Reading mutations in an antibody against a bacterial aminotransferase-fold enzyme

The target is a sequence from a bacterial pyridoxal phosphate-dependent enzyme of the aminotransferase class III fold: PGTHGSTFGGNPLAIAISTAALDVLKDEQLVERSERLGSFLLKALLQLKHPSIKEIRGSGLFIGIELNTDAAPFVDQLIQRGILCKDTHRTIIRLSPPLVIDKEEINQIVAAFQDVFKN

The starting binder is an antibody Fv: VH: EVQLVESGGGVVQPGGSLRLSCAASGFTFSDYQMHWVRQAPGKGLEWVSVITFNGRLKYYADSVKGRFSISRDDSKNSLYLQMNSLRTEDTALYYCAKGLTAVGSGMIPTLGAMAVWGQGTTVTVSS VL: QSVLTQPPSASGTPGQRVTISCSGSSSNIGGRYVNWYQQLPGTAPKLLIYSNSKRPSGVPDRFSGSKSGTSASLAISGLQSEDEADYYCAALDSNGRTVFGGGTKLTVL

Backbone model:
């Protein structure tokens, strides 16, 4: 079930204090989660064994996949499978999922890449 | 502030053509897929077309396929709908809409959601 | 006729809970996410619910969405007079096209 964020009521000062404290905790939790999920995603993508892949790099949820050929055809196949990634510098696929992405969505990304990059 | 302003509507005879434009501002236009949705007078919403952020994939409703063509010009922050072989049932208010999720996100669950809509431009096809 | 089926109308009194159904098939709602739009009289539609049950910023939590099988539901609790509007469900189909319901006119009595 959904968890609702809570406030300490309608008091303007209490709302301002609570909002600031929640923002700090949320930012710290999201950074740690981003690094953990990004590491999982990167490890899964590094298992791809396609001859067009030159290098895969990542930091947190920011992932770059460099190909030795044009990226656009692969990007279009990924978009058709619902993965909103981008080709840049002609040969690079970039993917930067939002910090709130969950593991099931990460698994869907991995599955789409596995399908598009079959050996 | 995100804004979408449609233009190019008008009155045209059956078989005629019109080109709709949608001027976008307040966001990085090239990061988002863009939609056209129409609403005939007194009727519900009918999705017309979508173009992906990179302009390479385009989808159309069956009712307009082969007659309408969607395009985008990222240098002008503009979305277009070329409408050919117009029929009276194409009479509607045409809305431009911005997708919810920016490119690069990998957010499958938000695909297809239309977060911001313009106020529409009216197309009337009559003899 | 619309691909997704909604009741053409619904009504309630202020403070009540109203639900609006949306029925589709395995080729759309069954395999995809449902979005809901609110259209106030004379205005453009506004995204109300996305990904079955998520609310965009600024949408009150008295609006909630759910999905089960090939059907979806929008619930409005604590009904208010400003909720009087047309409500549309939407989903992607298996061909990547968006399909809308026929719309439900909600009247607040």
């Amino acid at each position: 079930p959904g968890t609702h964020g809570s406030t300490f009521g309608g008091n303007p000062l209490a709302i301002a204090i609570s909002t600031a404290a929640l923002d700090v905790l949320k930012d710290e939790q999201l950074v740690e989660r981003s690094e953990r999920l990004g590491s999982f995603l990167l490890k899964a993508l590094l298992q791809l064994k396609h001859p067009s892949i030159k290098e895969i790099r990542g930091s947190g949820l920011f992932i770059g996949i460099e190909l030795n050929t044009d990226a656009a055809p692969f990007v279009d196949q990924l978009i058709q499978r619902g993965i909103l990634c981008k080709d840049t510098h002609r040969t690079i696929i970039r993917l930067s999922p939002p910090l709130v992405i969950d593991k099931e969505e990460i698994n869907q990304i991995v599955a789409a890449f596995q399908d598009v990059f079959k050996n | 502030e995100v804004q979408l302003v449609e233009s190019g509507g008008g009155v045209v005879q059956p078989g005629g053509s019109l080109r709709l434009s949608c001027a976008a501002s307040g966001f990085t236009f090239s990061d988002y897929q863009m939609h056209w949705v129409r609403q005939a007078p007194g009727k519900g919403l009918e999705w017309v077309s979508v173009i992906t952020f990179n302009g390479r994939l385009k989808y159309y409703a069956d009712s307009v396929k082969g007659r309408f063509s969607i395009s985008r010009d990222d240098s002008k922050n503009s979305l277009y709908l070329q409408m050919n072989s117009l029929r009276t049932e194409d009479t509607a208010l045409y809305y431009c809409a911005k997708g919810l999720t920016a490119v690069g996100s990998g957010m499958i669950p938000t695909l297809g959601a239309m977060a911001v809509w313009g106020q529409g431009t009216t197309v009337t096809v009559s003899s | 006729q619309s691909v997704l089926t909604q009741p053409p109308s619904a009504s309630g009194t202020p403070g009540q809970r109203v639900t609006i159904s949306c029925s589709g098939s395995s080729s759309n709602i069954g395999g995809r996410y449902v979005n809901w739009y609110q259209q106030l009289p004379g205005t453009a539609p506004k995204l109300l619910i996305y990904s079955n049950s998520k609310r965009p910023s600024g949408v009150p939590d008295r609006f909630s969405g759910s999905k089960s099988g090939t059907s979806a539901s929008l619930a409005i609790s604590g009904l208010q007079s400003e909720d009087e509007a047309d409500y549309y469900c939407a989903a992607l189909d298996s061909n990547g096209r968006t399909v809308f319901g026929g719309g439900t006119k909600l009247t607040v009595l």

Binder residues carry the prefix VH or VL, while target residues have none, and numbering is sequential along each chain rather than by an antibody scheme. Every structure and outcome here is computed, not measured.

The site includes a helix bearing D76, I79 and Q80, the loop and strand from G82 to D87, a stretch around P98, and another helix bearing E105, Q108 and I109. At the start, CDR-H2 sets VH F53 and VH L57 against I79, while VH R56 forms salt bridges with D76 and D87. In CDR-H3, VH T101 and VH V103 meet L84, VH M107 meets P98, VH I108 meets I83, and VH P109 meets E105. Each variant is built from the best design so far, the working design, and compared with it.

Is the variant with VH A102P and VL S94N worse at binding than the working design?

Result: No, they are predicted to be comparable. Neither original residue, in CDR-H3 and CDR-L3 respectively, has a steady contact. The proline only grazes L84 and the asparagine finds no partner, so the interface changes little. Neither mutation is kept.

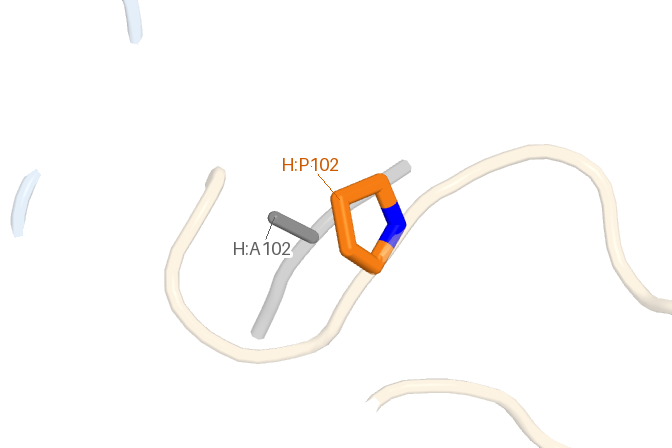
VH A102P, with no target residue near enough to draw; in all close-ups the old side chain is gray, the new one orange and target residues blue. These views use one predicted model apiece and draw its polar contacts as dashes; a bond that most other predictions lack is treated as absent in the text.

How would you characterise the impact of VL G96L on the bound state?

Result: The modelled bound state is essentially unaltered. The CDR-L3 glycine has no steady contact, whereas leucine reaches Q80, and VH M107 picks up I101. Added contact need not mean added stability, perhaps because polar Q80 offers leucine little hydrophobic surface. The working design stands.

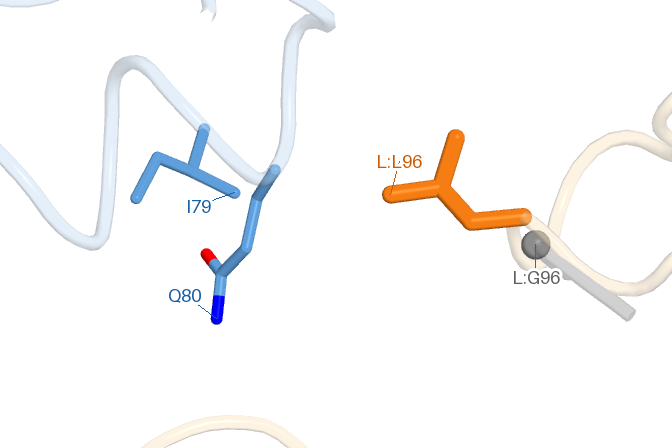
VL G96L with target I79 and Q80.

Does VH R56Q favour or disfavour binding to the target?

Result: It strongly disfavours predicted binding. Arginine lies against D76 and pairs its positive charge with both D76 and D87. With glutamine, the complex can no longer be modelled reliably. Glutamine can donate hydrogen bonds, but it is shorter and neutral, so the lost salt bridges are the likely cause. Arginine stays.

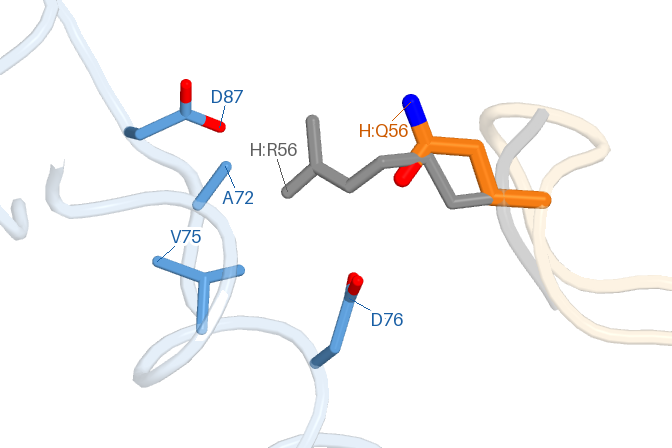
VH R56Q with target A72, V75, D76 and D87.

Does combining VH D31Y and VH F53W leave binding worse than in the working design?

Result: Yes, it is predicted to be worse. VH position 31, in CDR-H1, has no steady contact as either residue. Tryptophan keeps the phenylalanine's contact with I79 and extends to L84, so lost contacts cannot explain the decline. The larger ring may fit awkwardly, or removing a negative charge near K86 may matter; the pair cannot tell us which. Both are dropped.

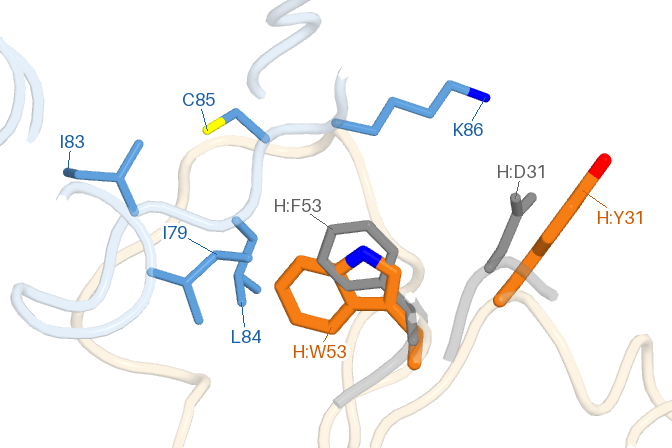
VH F53W and VH D31Y with target I79, I83, L84, C85 and K86.

What does VH N54I do to the bound state?

Result: The bound state is predicted to be greatly destabilised. This CDR-H2 asparagine only brushes D76 and I79, yet isoleucine leaves the antibody without a dependable placement. A small polar residue may suit the space beside an aspartate, and asparagine also adopts turn conformations that a β-branched residue resists. Asparagine is retained.

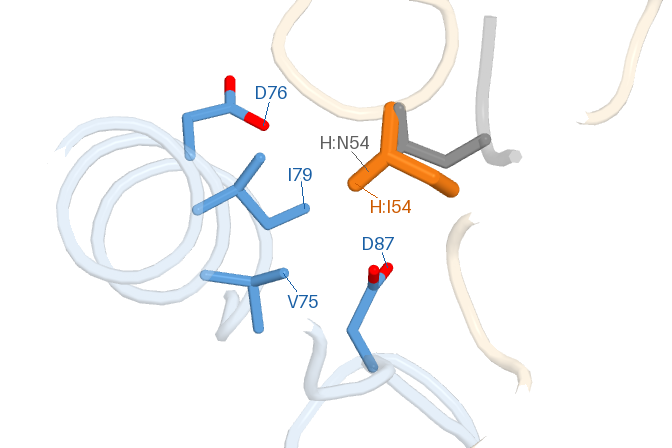
VH N54I with target V75, D76, I79 and D87.

Do VH F53D, VH V103L and VL R55L together favour or disfavour binding?

Result: They disfavour it in the prediction. Aspartate gives up the phenylalanine's contact with I79, and leucine meets K86 where valine met L84. VL position 55, in CDR-L2, has no steady contact before or after. Losing hydrophobic cover over I79 and L84 is a plausible cause, though we cannot single out one mutation. None is carried forward.

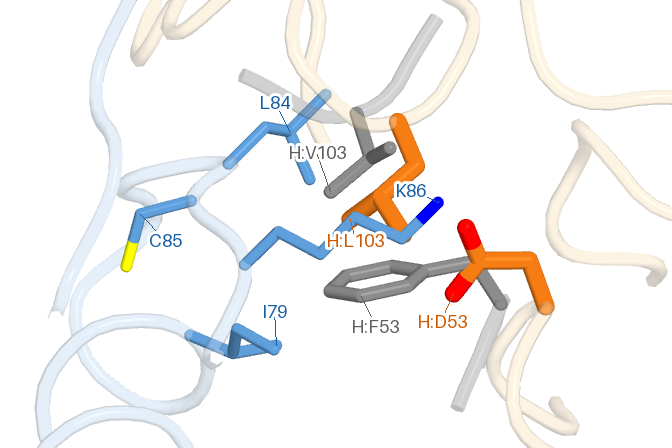
VH V103L and VH F53D with target I79, L84, C85 and K86.

Is the variant with VH R56L, VH I108L and VH P109D worse at binding than the working design?

Result: Yes, it is predicted to be far worse. No trustworthy arrangement emerges, so we can reason only from the old contacts. Leucine cannot form the arginine's salt bridges, the side chain against I83 changes shape, and aspartate brings negative charge to a position beside E105. Given VH R56Q, losing arginine could be enough, which leaves the other mutations unjudged. All are discarded.

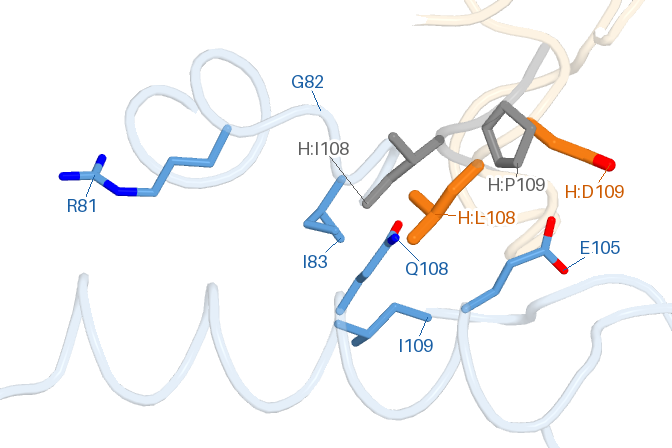
VH I108L and VH P109D, with the variant laid onto the earlier design's pose, beside target R81, G82, I83, E105, Q108 and I109.

How do VH M107V, VH P109A and VL G96L together affect the bound state?

Result: The modelled bound state is stabilised. Valine keeps the methionine's contact with P98 and adds I101 and E105, while alanine touches E105 more lightly than proline did. The VL leucine again reaches Q80. A hydrogen bond also appears between the backbones of VH G106 and L84.

Since VL G96L was neutral alone, the gain probably involves the CDR-H3 mutations. A compact valine and release from proline's constraint may let the loop settle closer. All three mutations enter the working design.

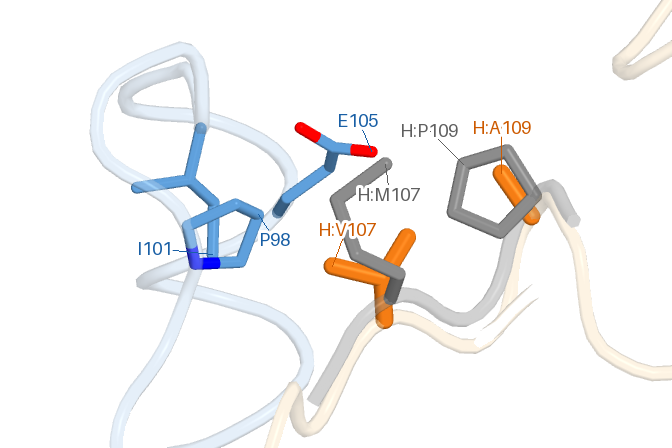
VH M107V and VH P109A with target P98, I101 and E105.

Does pairing VH R56Y with VH S105K favour or disfavour binding?

Result: It strongly disfavours binding, as computed. In the working design, arginine rests against A72 and D76 and pairs with D76 and D87, while the serine's backbone hydrogen-bonds to that of L84. The variant has no convincing pose. Tyrosine offers bulk without positive charge, which may suffice to explain this, though lysine could also crowd the loop. Neither is kept.

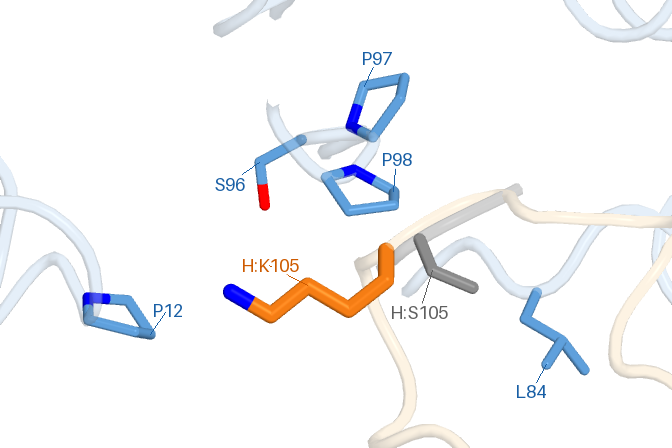
VH S105K with target P12, L84, S96, P97 and P98.

Is the VH A102G variant worse at binding than the working design?

Result: No, it is predicted to be better. Alanine has no steady contact and glycine merely skims L84, but over in CDR-H2, VH N54 gains a hydrogen bond to D76. Proline also grazed L84, on the earlier background and without benefit, so that touch is an unlikely explanation. Glycine's backbone freedom may instead let the antibody seat better. The mutation joins the working design.

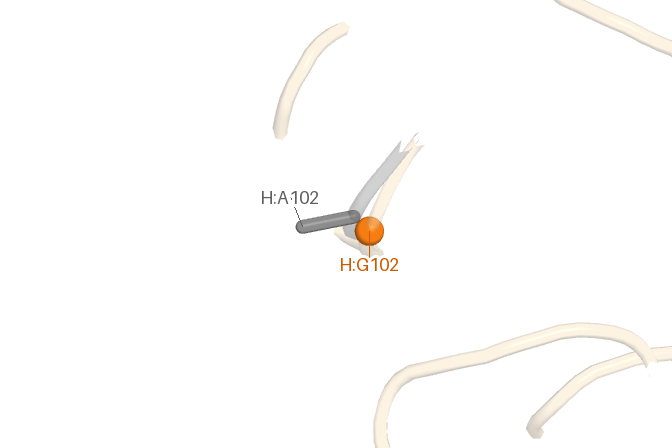
VH A102G, with no target residue near enough to draw.

How would you describe the effect of VH L57R and VH G104S on the bound state?

Result: The bound state is greatly destabilised in the model. Leucine contacts D76 and I79, whereas arginine keeps only D76 and forms no salt bridge with it. The glycine hydrogen-bonds to the backbones of L84 and S96, and serine keeps only the bond to S96. Lost hydrophobic contact and disturbed backbone pairing could each contribute. Both mutations are set aside.

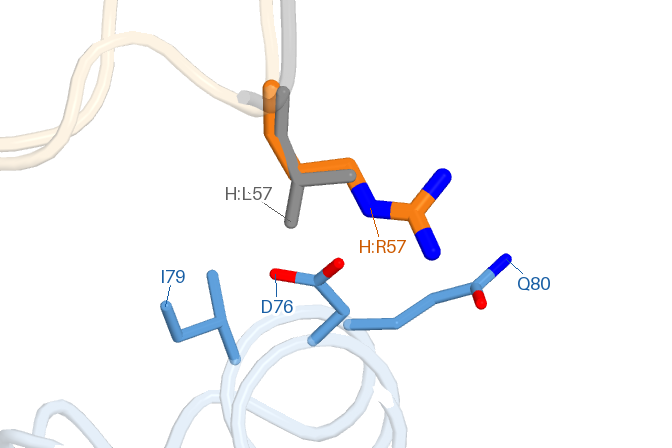
VH L57R with target D76, I79 and Q80.

Do VH T110D and VL L92V together favour or disfavour binding?

Result: They strongly favour predicted binding. Neither position, in CDR-H3 and CDR-L3 respectively, has a steady target contact before or after, so direct contacts do not explain it. Elsewhere, VH V107 leaves P98 for L95 and I109, and VH T52 gains I79. The pair may reshape the loops so that the valine reaches a better hydrophobic patch, but neither mutation can claim the credit alone. Both pass into the working design.

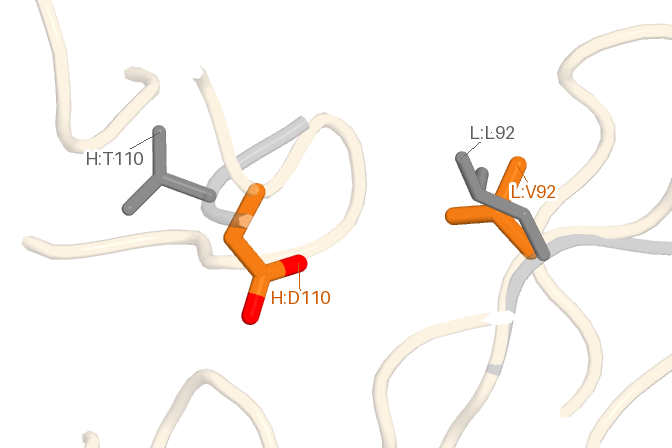
VH T110D and VL L92V, with the old binder laid onto the new pose and no target residue near enough to draw.

Does the VH G106Y variant bind worse than the working design?

Result: No, the prediction has them comparable. Glycine makes only glancing contact with L84 and P98. Tyrosine lies against P98 and E105 and hydrogen-bonds to E105, but VH T52 loses I79. There is evidently room for a ring here, though the gain and the loss may cancel. Glycine stays.

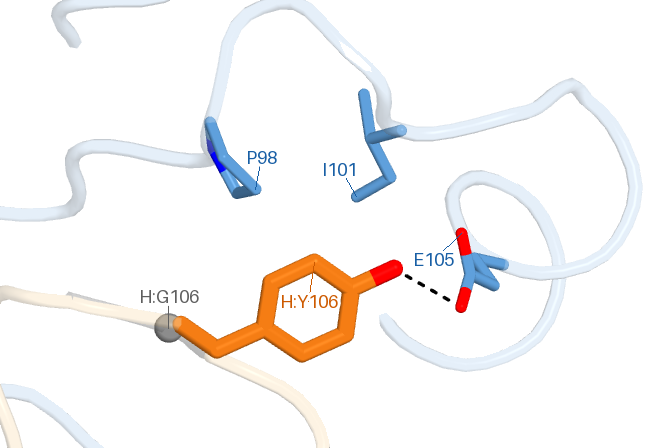
VH G106Y with target P98, I101 and E105.

What impact do VL Y33K and VL L96H have on the bound state?

Result: The computed bound state is about the same. The CDR-L1 tyrosine hydrogen-bonds to Q108, while lysine has no steady contact. Histidine takes over the leucine's place against Q80. Unless the two effects offset each other, these light-chain contacts seem forgiving. The working design is unchanged.

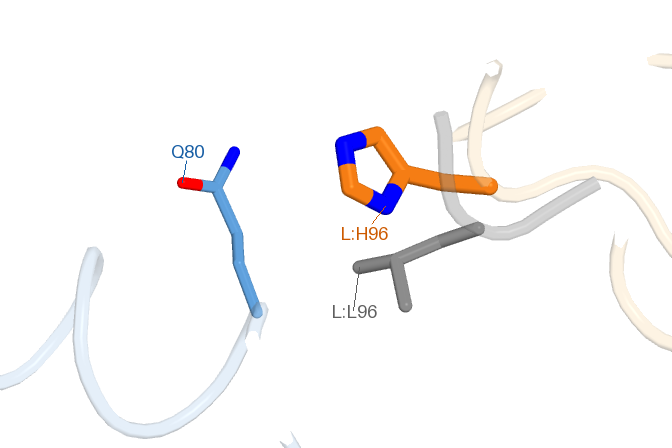
VL L96H with target Q80.

Does VH R56L favour or disfavour binding?

Result: It strongly disfavours binding in the model. Leucine still lies against D76, but the contact with A72 and the salt bridges to D76 and D87 are gone. This mutation stands alone, and it agrees with every other arginine replacement here: filling the space apparently cannot substitute for complementing the charge. Arginine is retained.

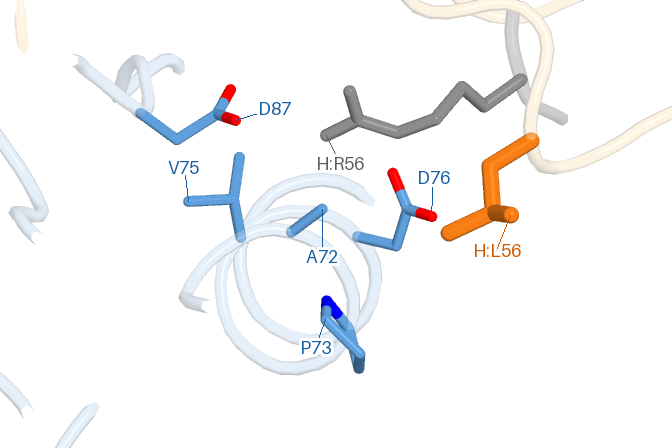
VH R56L with target A72, P73, V75, D76 and D87.

The best design overall carries VH A102G, M107V, P109A and T110D with VL L92V and G96L. It is predicted to bind far better than the start, with a confidently modelled interface. Its sequence is: VH: EVQLVESGGGVVQPGGSLRLSCAASGFTFSDYQMHWVRQAPGKGLEWVSVITFNGRLKYYADSVKGRFSISRDDSKNSLYLQMNSLRTEDTALYYCAKGLTGVGSGVIADLGAMAVWGQGTTVTVSS VL: QSVLTQPPSASGTPGQRVTISCSGSSSNIGGRYVNWYQQLPGTAPKLLIYSNSKRPSGVPDRFSGSKSGTSASLAISGLQSEDEADYYCAAVDSNLRTVFGGGTKLTVL

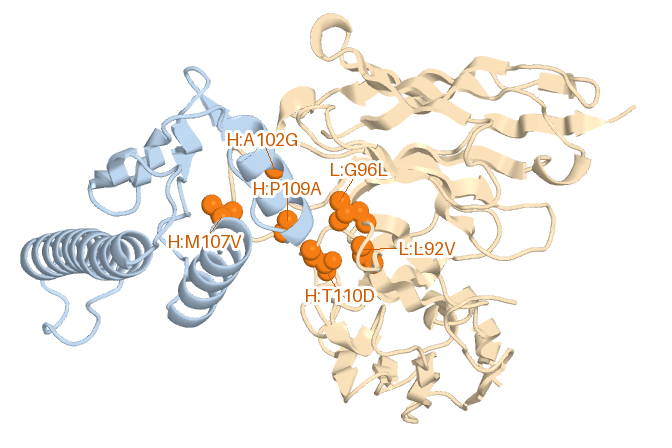
The final complex, with the target pale blue, the binder pale orange and side chains that differ from the start as orange spheres.

What, then, does this target want? The predictions most clearly favour arginine at VH 56, spanning D76 and D87, and small, polar asparagine at VH 54, bonding to D76. Around I79 they favour hydrophobic cover from VH F53 and VH L57. In the final model, VH D31 also pairs with K86 and VH Y59 hydrogen-bonds to Q80.

In CDR-H3, the favoured arrangement has glycine at VH 102 and compact or aliphatic side chains along the interface. VH T101 and VH V103 cover L84, VH V107 meets L95, P97 and I109, and VH I108 lies along the helix from E105 to I109. The backbones of VH V107 and VH A109 bond to L84 and G82. VH D110 and VL V92 are favoured as a pair, apparently acting indirectly.

The predictions argue against neutral replacements at VH 56 and isoleucine at VH 54. Less certainly, since these came in combinations, they argue against charge at VH 53 or VH 57, tryptophan at VH 53 and serine at VH 104. Extra bulk at VH 106 or VL 96 is tolerated, but on its own brings no predicted gain.